The target was a GIY-YIG nuclease family protein from Bacillaceae. Its site spanned helices, strands and loops, with hydrophobic side chains lying among charged ones. The binder was an 86-residue helical minibinder that faced this surface mainly with its first and third helices.

Target sequence: MELNNYLSLFDDYIVAPGFNRSDISKWFSMNKHKDNNRGVYAILNYKLEILYIGSSIDLRNRVPHHLYQDKLTGYFQDVLLVGIKYVAEGDVTGLERDYIRKLKPKLNKYRYNFRS

Starting binder: SKREEYKKDIFKVIKLYFKLYEAIKEGDEEKAEELMSAILKIRFRRIKKSDLSEEDKEYMKKQAKRQVKAFYIKAKKVVEKERKKQ

Here is the predicted structure of the unmutated complex.
């Protein structure tokens, strides 16, 4: 039910199983999308539930750091996908807030644990 | 446009991963194998269409195969864990 309602909000998706930190970073390097390092990201589990939403002006470093931090591994054991909305210009934080309001991710109430 | 075609293929792959998770939950191994093959077919087509070097295309194909198998293994563990909660 939830699948079609939010998939169009993201421009790209990373399939996470089988990837390590450097695989995620290389994925960004191989992605030819113009201005592909800036935007909003969403972490989804195997049920396609949205666990966490964040934003960064440096996605290549932020996404793998976030997924593979030792203190966060318990939250992300069942991760399937990372959805990405690219924001080449403008307010990344404002769009992040809009997406959090729309999608109500399960873990953002614990966002202090995701600070790096 | 080229970007819209890319997004349609990504959405197809995501939908197939969801169906694969459901097949694993039901224990339908024949369907799971069919869905894993369908996922790889789309992912290989996207890699073939890319402007990556041949070396990088081979890397991406190997990773796509690894990822589908990793998904299968992890999804079975998730299903087992959820079954024990009941």
């Amino acid at each position: 039910m939830e699948l079609n309602n939010y998939l169009s909000l993201f421009d790209d998706y990373i399939v996470a199983p089988g990837f390590n930190r450097s695989d995620i970073s290389k994925w960004f390097s191989m992605n030819k999308h113009k201005d592909n390092n800036r935007g909003v990201y969403a972490i989804l589990n195997y049920k396609l539930e949205i666990l966490y939403i964040g934003s960064s002006i440096d996605l290549r470093n932020r996404v793998p750091h976030h997924l593979y931090q030792d203190k966060l591994t318990g939250y992300f054991q069942d991760v399937l996908l990372v959805g990405i909305k690219y924001v080449a210009e403008g307010d990344v934080t404002g769009l992040e807030r809009d997406y959090i309001r729309k999608l109500k991710p399960k873990l953002n109430k614990y966002r202090y644990n995701f600070r790096s | 446009s080229k970007r819209e075609e890319y997004k349609k293929d990504i959405f197809k792959v995501i939908k197939l991963y969801f169906k694969l998770y459901e097949a694993i939950k039901e224990g339908d191994e024949e369907k799971a194998e069919e869905l894993m093959s369908a996922i790889l077919k789309i992912r290989f087509r996207r890699i073939k269409k890319s402007d990556l070097s041949e070396e990088d295309k081979e890397y991406m194909k190997k990773q796509a195969k690894r990822q589908v198998k990793a998904f299968y293994i992890k999804a079975k563990k998730v299903v087992e864990k959820e079954r024990k909660k009941q």

All structures and binding outcomes here came from computation, not from measurement. Each design was made from the baseline, the best binder up to that point, and compared with it.

## Design 1: Y6W and I14F

Y6W and I14F, both in the binder's first helix, lowered predicted affinity. Y6 had hydrogen-bonded to target D12, whereas tryptophan lay against D11 and D12 without that bond. F14 met the same target residues as isoleucine (L7, Y13, L48 and L81), but nearby binder F11 lost touch with target S8 and Y13. Either the missing bond or crowding could have been responsible. The starting binder remained the baseline.

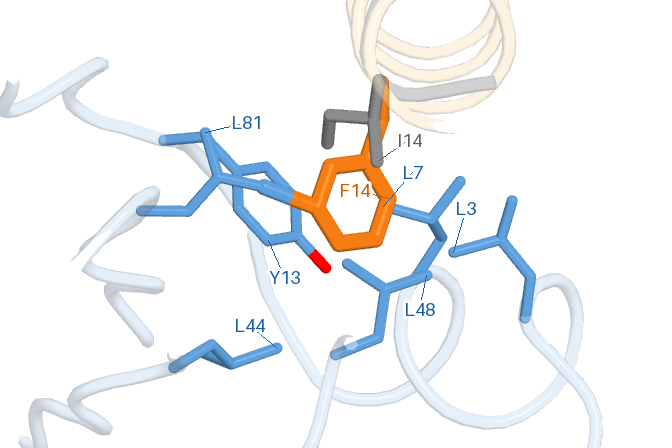
I14F among target L3, L7, Y13, L44, L48 and L81, with the old side chain gray, the new one orange and the target's residues blue. Only one of the repeated predictions is pictured each time, with dashes for its possible hydrogen bonds; the text goes by what most predictions agree on, which may be fewer bonds.

## Design 2: F11Q

With F11Q, in the first helix, computed binding went up. Phenylalanine had rested against target L7, S8 and Y13. Glutamine still touched L7 and Y13 and added a hydrogen bond to Y13. That bond plausibly outweighed the losses elsewhere, which included the one from binder K15 to target N4. F11Q was carried forward into the baseline.

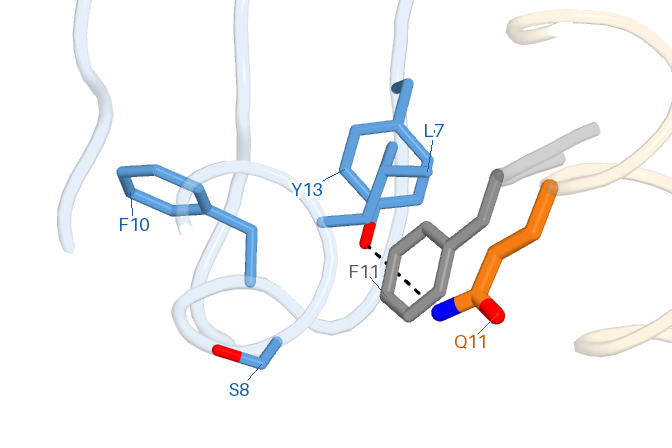
F11Q beside target L7, S8, F10 and Y13.

## Design 3: A75L and K81H

Computed binding went down with A75L and K81H in the third helix. A75 had only grazed target Y46, and the larger leucine found no lasting contact. K81 had formed a salt bridge with target D78, which the shorter, mostly neutral histidine did not keep. The lost charge pair was the likelier cause, though it was not tested alone. Both replacements were dropped.

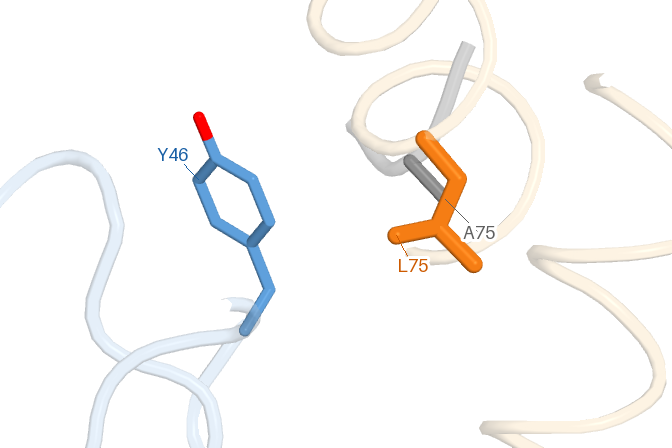
A75L near target Y46.

## Design 4: R3K and I14L

The first-helix pair R3K and I14L gave lower predicted affinity. R3 had lain against target H33, which lysine hardly reached. L14 kept isoleucine's contacts with target L7, Y13 and L81, and the third helix even gained contacts with target P17 and Y46. The loss of arginine's broad, flat end or the different branching of leucine may have spoiled the fit. The baseline stood.

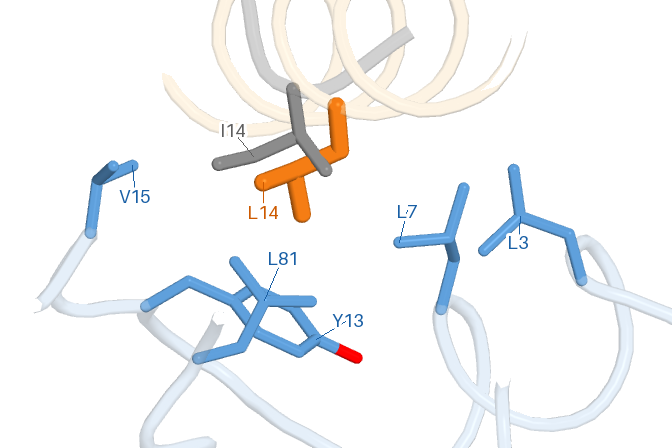
I14L with target L3, L7, Y13, V15 and L81.

## Design 5: L52W

L52W, in the loop before the third helix, left computed binding about the same. In the baseline, leucine only brushed target K32. Tryptophan settled against target M30 and hydrogen-bonded to its backbone, while binder V78 lost contact with target Y46. The new loop contacts brought no clear net gain, and the replacement was not kept.

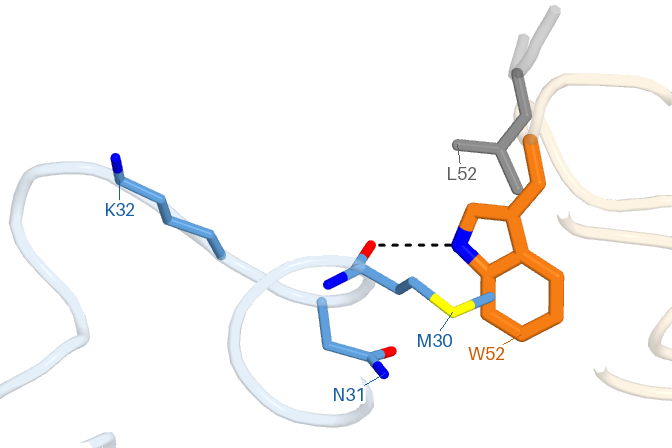
L52W next to target M30, N31 and K32.

## Design 6: I14D and L52Q

Predicted affinity was far lower with I14D and L52Q. Aspartate stayed near target L7 and Y13 but lost isoleucine's contact with L81, and binder Q11 lost its contact with target L7. In the loop, Q52 gained a hydrogen bond to the backbone of target M30. Stripping water from a carboxylate to place it among hydrophobic side chains is costly, so I14D was the more probable cause. Neither replacement was retained.

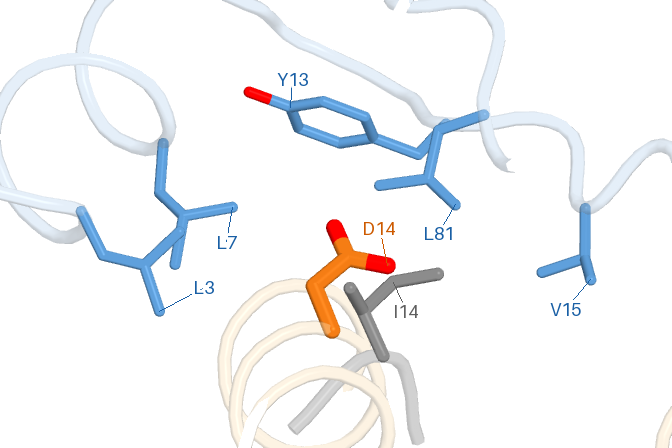
I14D facing target L3, L7, Y13, V15 and L81.

## Design 7: F18V

F18V made no clear difference to predicted affinity. From the first helix, phenylalanine had reached target L3, L48, L80 and L81, while valine reached only L3 and L48. Binder K74 and A75 gained contact with target Y46 as V78 lost it. Such shifts may have compensated, or a smaller hydrophobic side chain may simply have sufficed. The baseline kept F18.

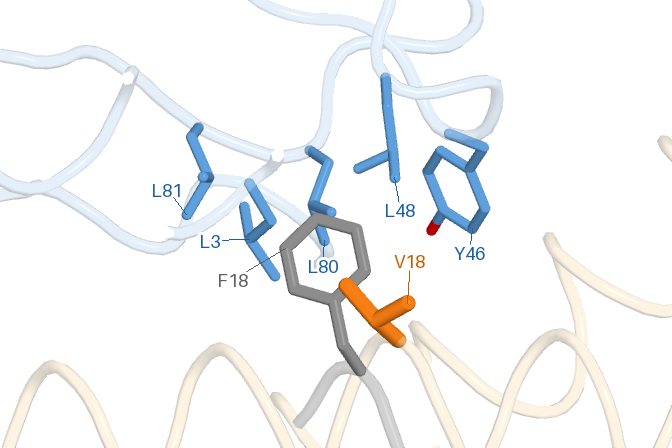
F18V among target L3, Y46, L48, L80 and L81.

## Design 8: R3L and E82L

R3L and E82L, near opposite ends of the binder, sent computed binding down. L3 lost the contact that arginine had made with target H33. E82 had formed a salt bridge with target K47, despite sitting near the like charge of target D78, and leucine there merely skimmed Y46. Each replacement gave up an interaction, so their shares of the decline could not be separated. Both were discarded.

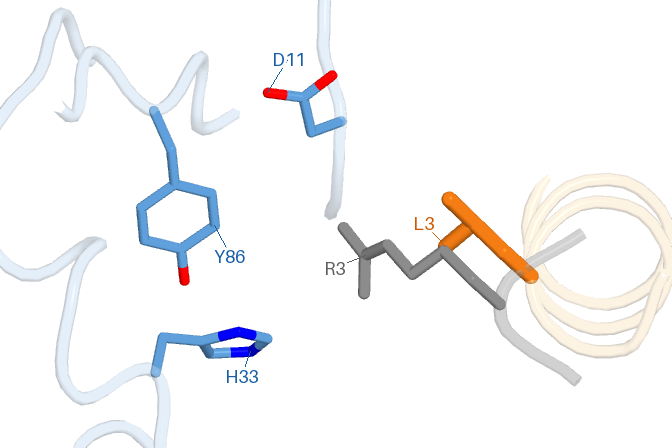
R3L with target D11, H33 and Y86.

## Design 9: Q11Y

Computed binding held roughly steady with Q11Y. Glutamine's hydrogen bond to target Y13 gave way to bonds from tyrosine to the backbone of target L7 and F10, and the ring lay against L7, S8 and Y13. Glutamine and tyrosine can both hydrogen-bond, unlike the original phenylalanine's side chain, which suggested that this position rewarded a polar tip more than a particular shape. Q11 stayed.

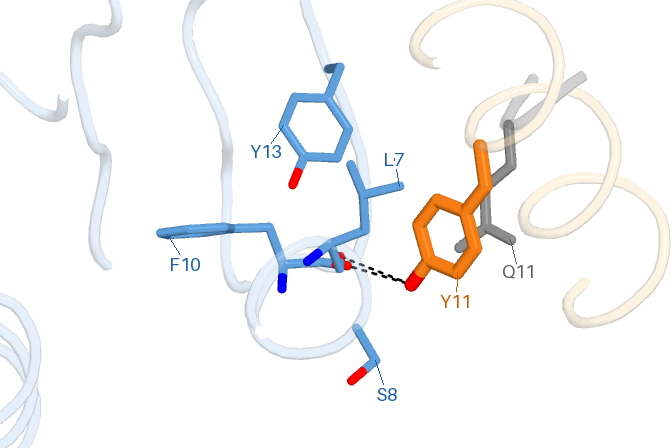
Q11Y beside target L7, S8, F10 and Y13.

## Design 10: Y6F and F71N

Combining Y6F and F71N lowered predicted affinity. Without the hydroxyl, binder position 6 lost its hydrogen bond to target D12 and almost all contact with it. In the third helix, F71 had covered target P17, Y46 and L80, whereas the polar asparagine scarcely met A16 and Y46. Hydrogen bonds from binder Q63 to target D23 and from binder R66 to the target G18 backbone also disappeared. Either replacement could have loosened the interface, and neither was kept.

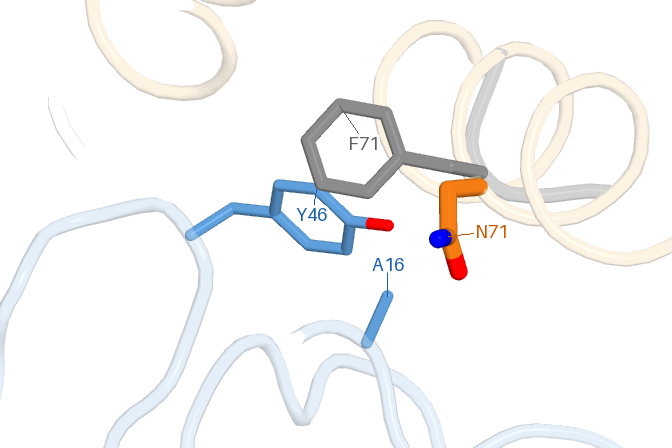
F71N near target A16 and Y46, with the old binder laid onto the new pose.

## Design 11: E82I

On its own, E82I brought computed binding down. Glutamate's salt bridge with target K47 vanished, and isoleucine made no persistent contact in return. Binder K15 regained its bond to target N4 and binder A70 met target P17, but these did not make up the difference. The attraction to K47 apparently mattered more than any repulsion from target D78, and E82 remained.

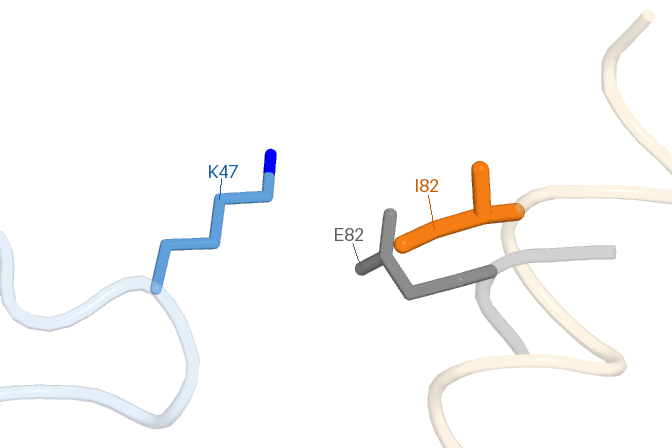
E82I opposite target K47.

## Design 12: A70S and E82V

Predicted affinity was lower for A70S with E82V, both in the third helix. Serine sat more closely against target P17 than alanine had, but valine lost the salt bridge to target K47 and found no other partner. This matched the other hydrophobic replacements of E82 and left the effect of A70S unresolved. The baseline was unchanged.

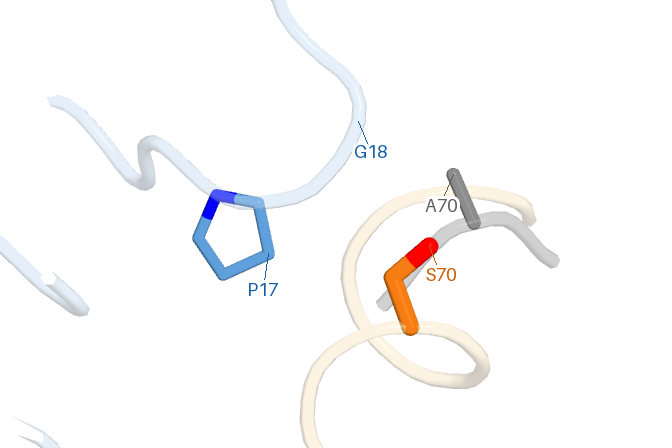
A70S beside target P17 and G18.

## Design 13: I14N and Y59Q

With I14N and Y59Q, computed binding went down sharply. The binder could not be placed on the target with confidence, so there were no new contacts to interpret. I14 had nestled against target L7, Y13 and L81, and Y59, in the third helix, against target K26 and M30. Putting polar amides at both positions probably weakened separate packing regions at once. The pair was dropped.

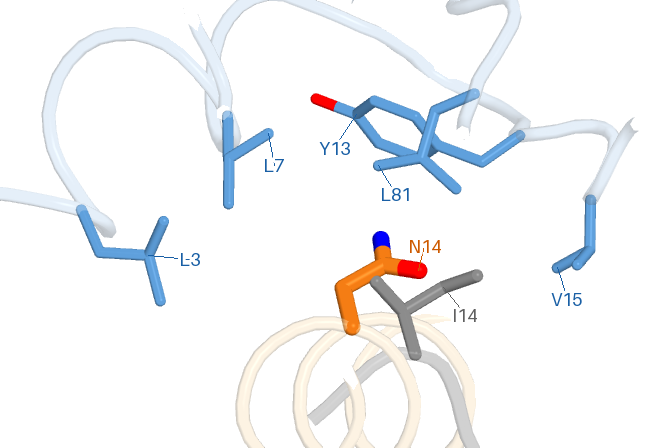
I14N with target L3, L7, Y13, V15 and L81.

## Design 14: K15R and K85R

Predicted affinity was essentially unchanged by K15R and K85R. In the first helix, K15 had touched target L7, and arginine instead hydrogen-bonded to N4. At the end of the third helix, R85 remained near the like charge of target K47, as lysine had been. Both replacements preserved charge and apparently altered little, and neither was carried forward.

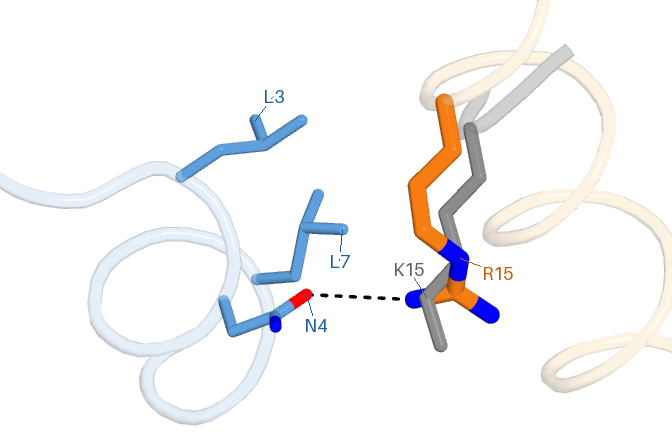
K15R near target L3, N4 and L7.

## Design 15: L52Y and V78L

L52Y together with V78L raised predicted affinity. Where leucine had just brushed target K32, Y52 lay against both M30 and K32 and hydrogen-bonded to the M30 backbone. Neighbouring binder D51 gained a salt bridge with K32. In the third helix, L78 kept valine's contact with target Y46 and extended to target D78.

Tryptophan at position 52 had made similar M30 contacts without benefit, so the gain may have come from engaging K32, from the longer L78, or from both. The two replacements joined the baseline.

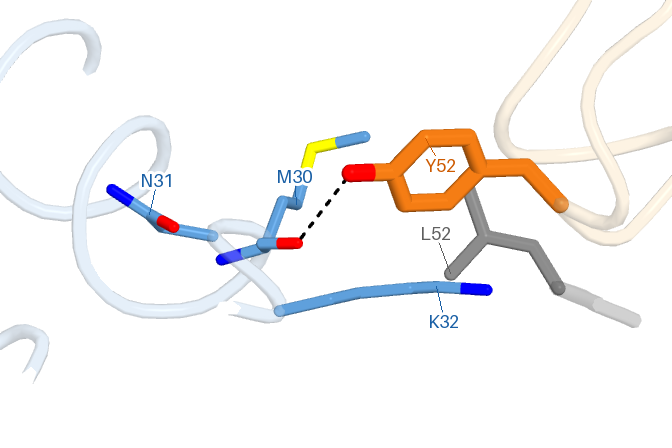
L52Y next to target M30, N31 and K32.

## Design 16: I10M and F71V

Computed binding went up with I10M and F71V. In the first helix, methionine made less contact with target Y13 than isoleucine had. Valine kept phenylalanine's contacts with target P17, Y46 and L80, so a ring was not needed to reach them. The contacts did not explain the gain, and neither replacement could be credited alone. Both were kept.

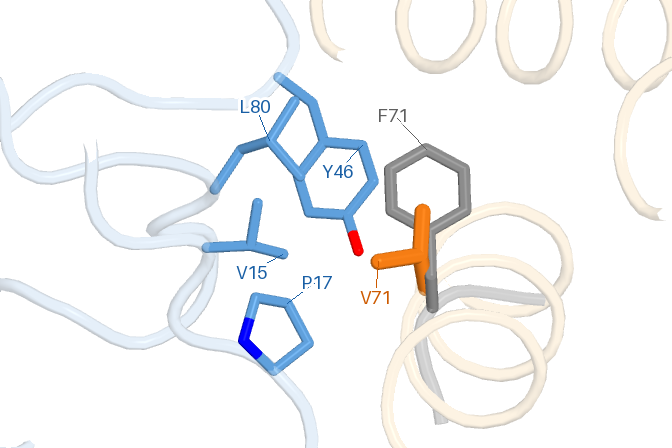
F71V among target V15, P17, Y46 and L80.

## What the target wanted

Design 16 was the best overall. It carried I10M, F11Q, L52Y, F71V and V78L, and had a confidently modelled interface and far higher predicted affinity than the starting binder.

Final binder: SKREEYKKDMQKVIKLYFKLYEAIKEGDEEKAEELMSAILKIRFRRIKKSDYSEEDKEYMKKQAKRQVKAVYIKAKKLVEKERKKQ

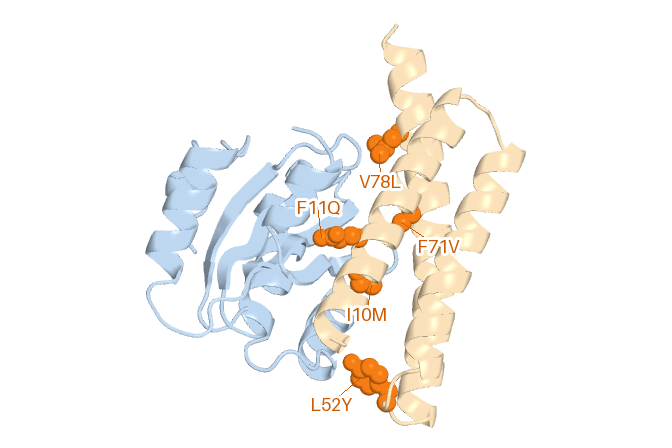
The final complex, with the target pale blue, the binder pale orange and the side chains that differ from the start as orange spheres.

The predictions favored hydrophobic side chains over the target's nonpolar patches. Binder I14 sat against target L7, Y13 and L81, and every design that replaced it had lower computed binding, although each also carried another replacement. Binder positions 18 and 71 covered the region around target L48, L80 and Y46, and both tolerated valine. Y52 and Y59 lay against target M30, and L78 against target Y46.

Around these patches, the predictions favored polar partners. The clearest cases, each tested alone, were a hydrogen-bonding side chain at binder position 11 and glutamate at position 82, opposite target K47. Less direct evidence supported keeping binder R3 by target H33, Y6 by D12 and K81 by D78. Binder Q67 bonded to the target backbone at V15 and P17 in both the starting and final models but was never varied.

The replacements to avoid, by these predictions, were hydrophobic ones at position 82 and, with less certainty about individual blame, polar ones at 71 and especially 14. Added contacts alone did not reliably raise computed binding.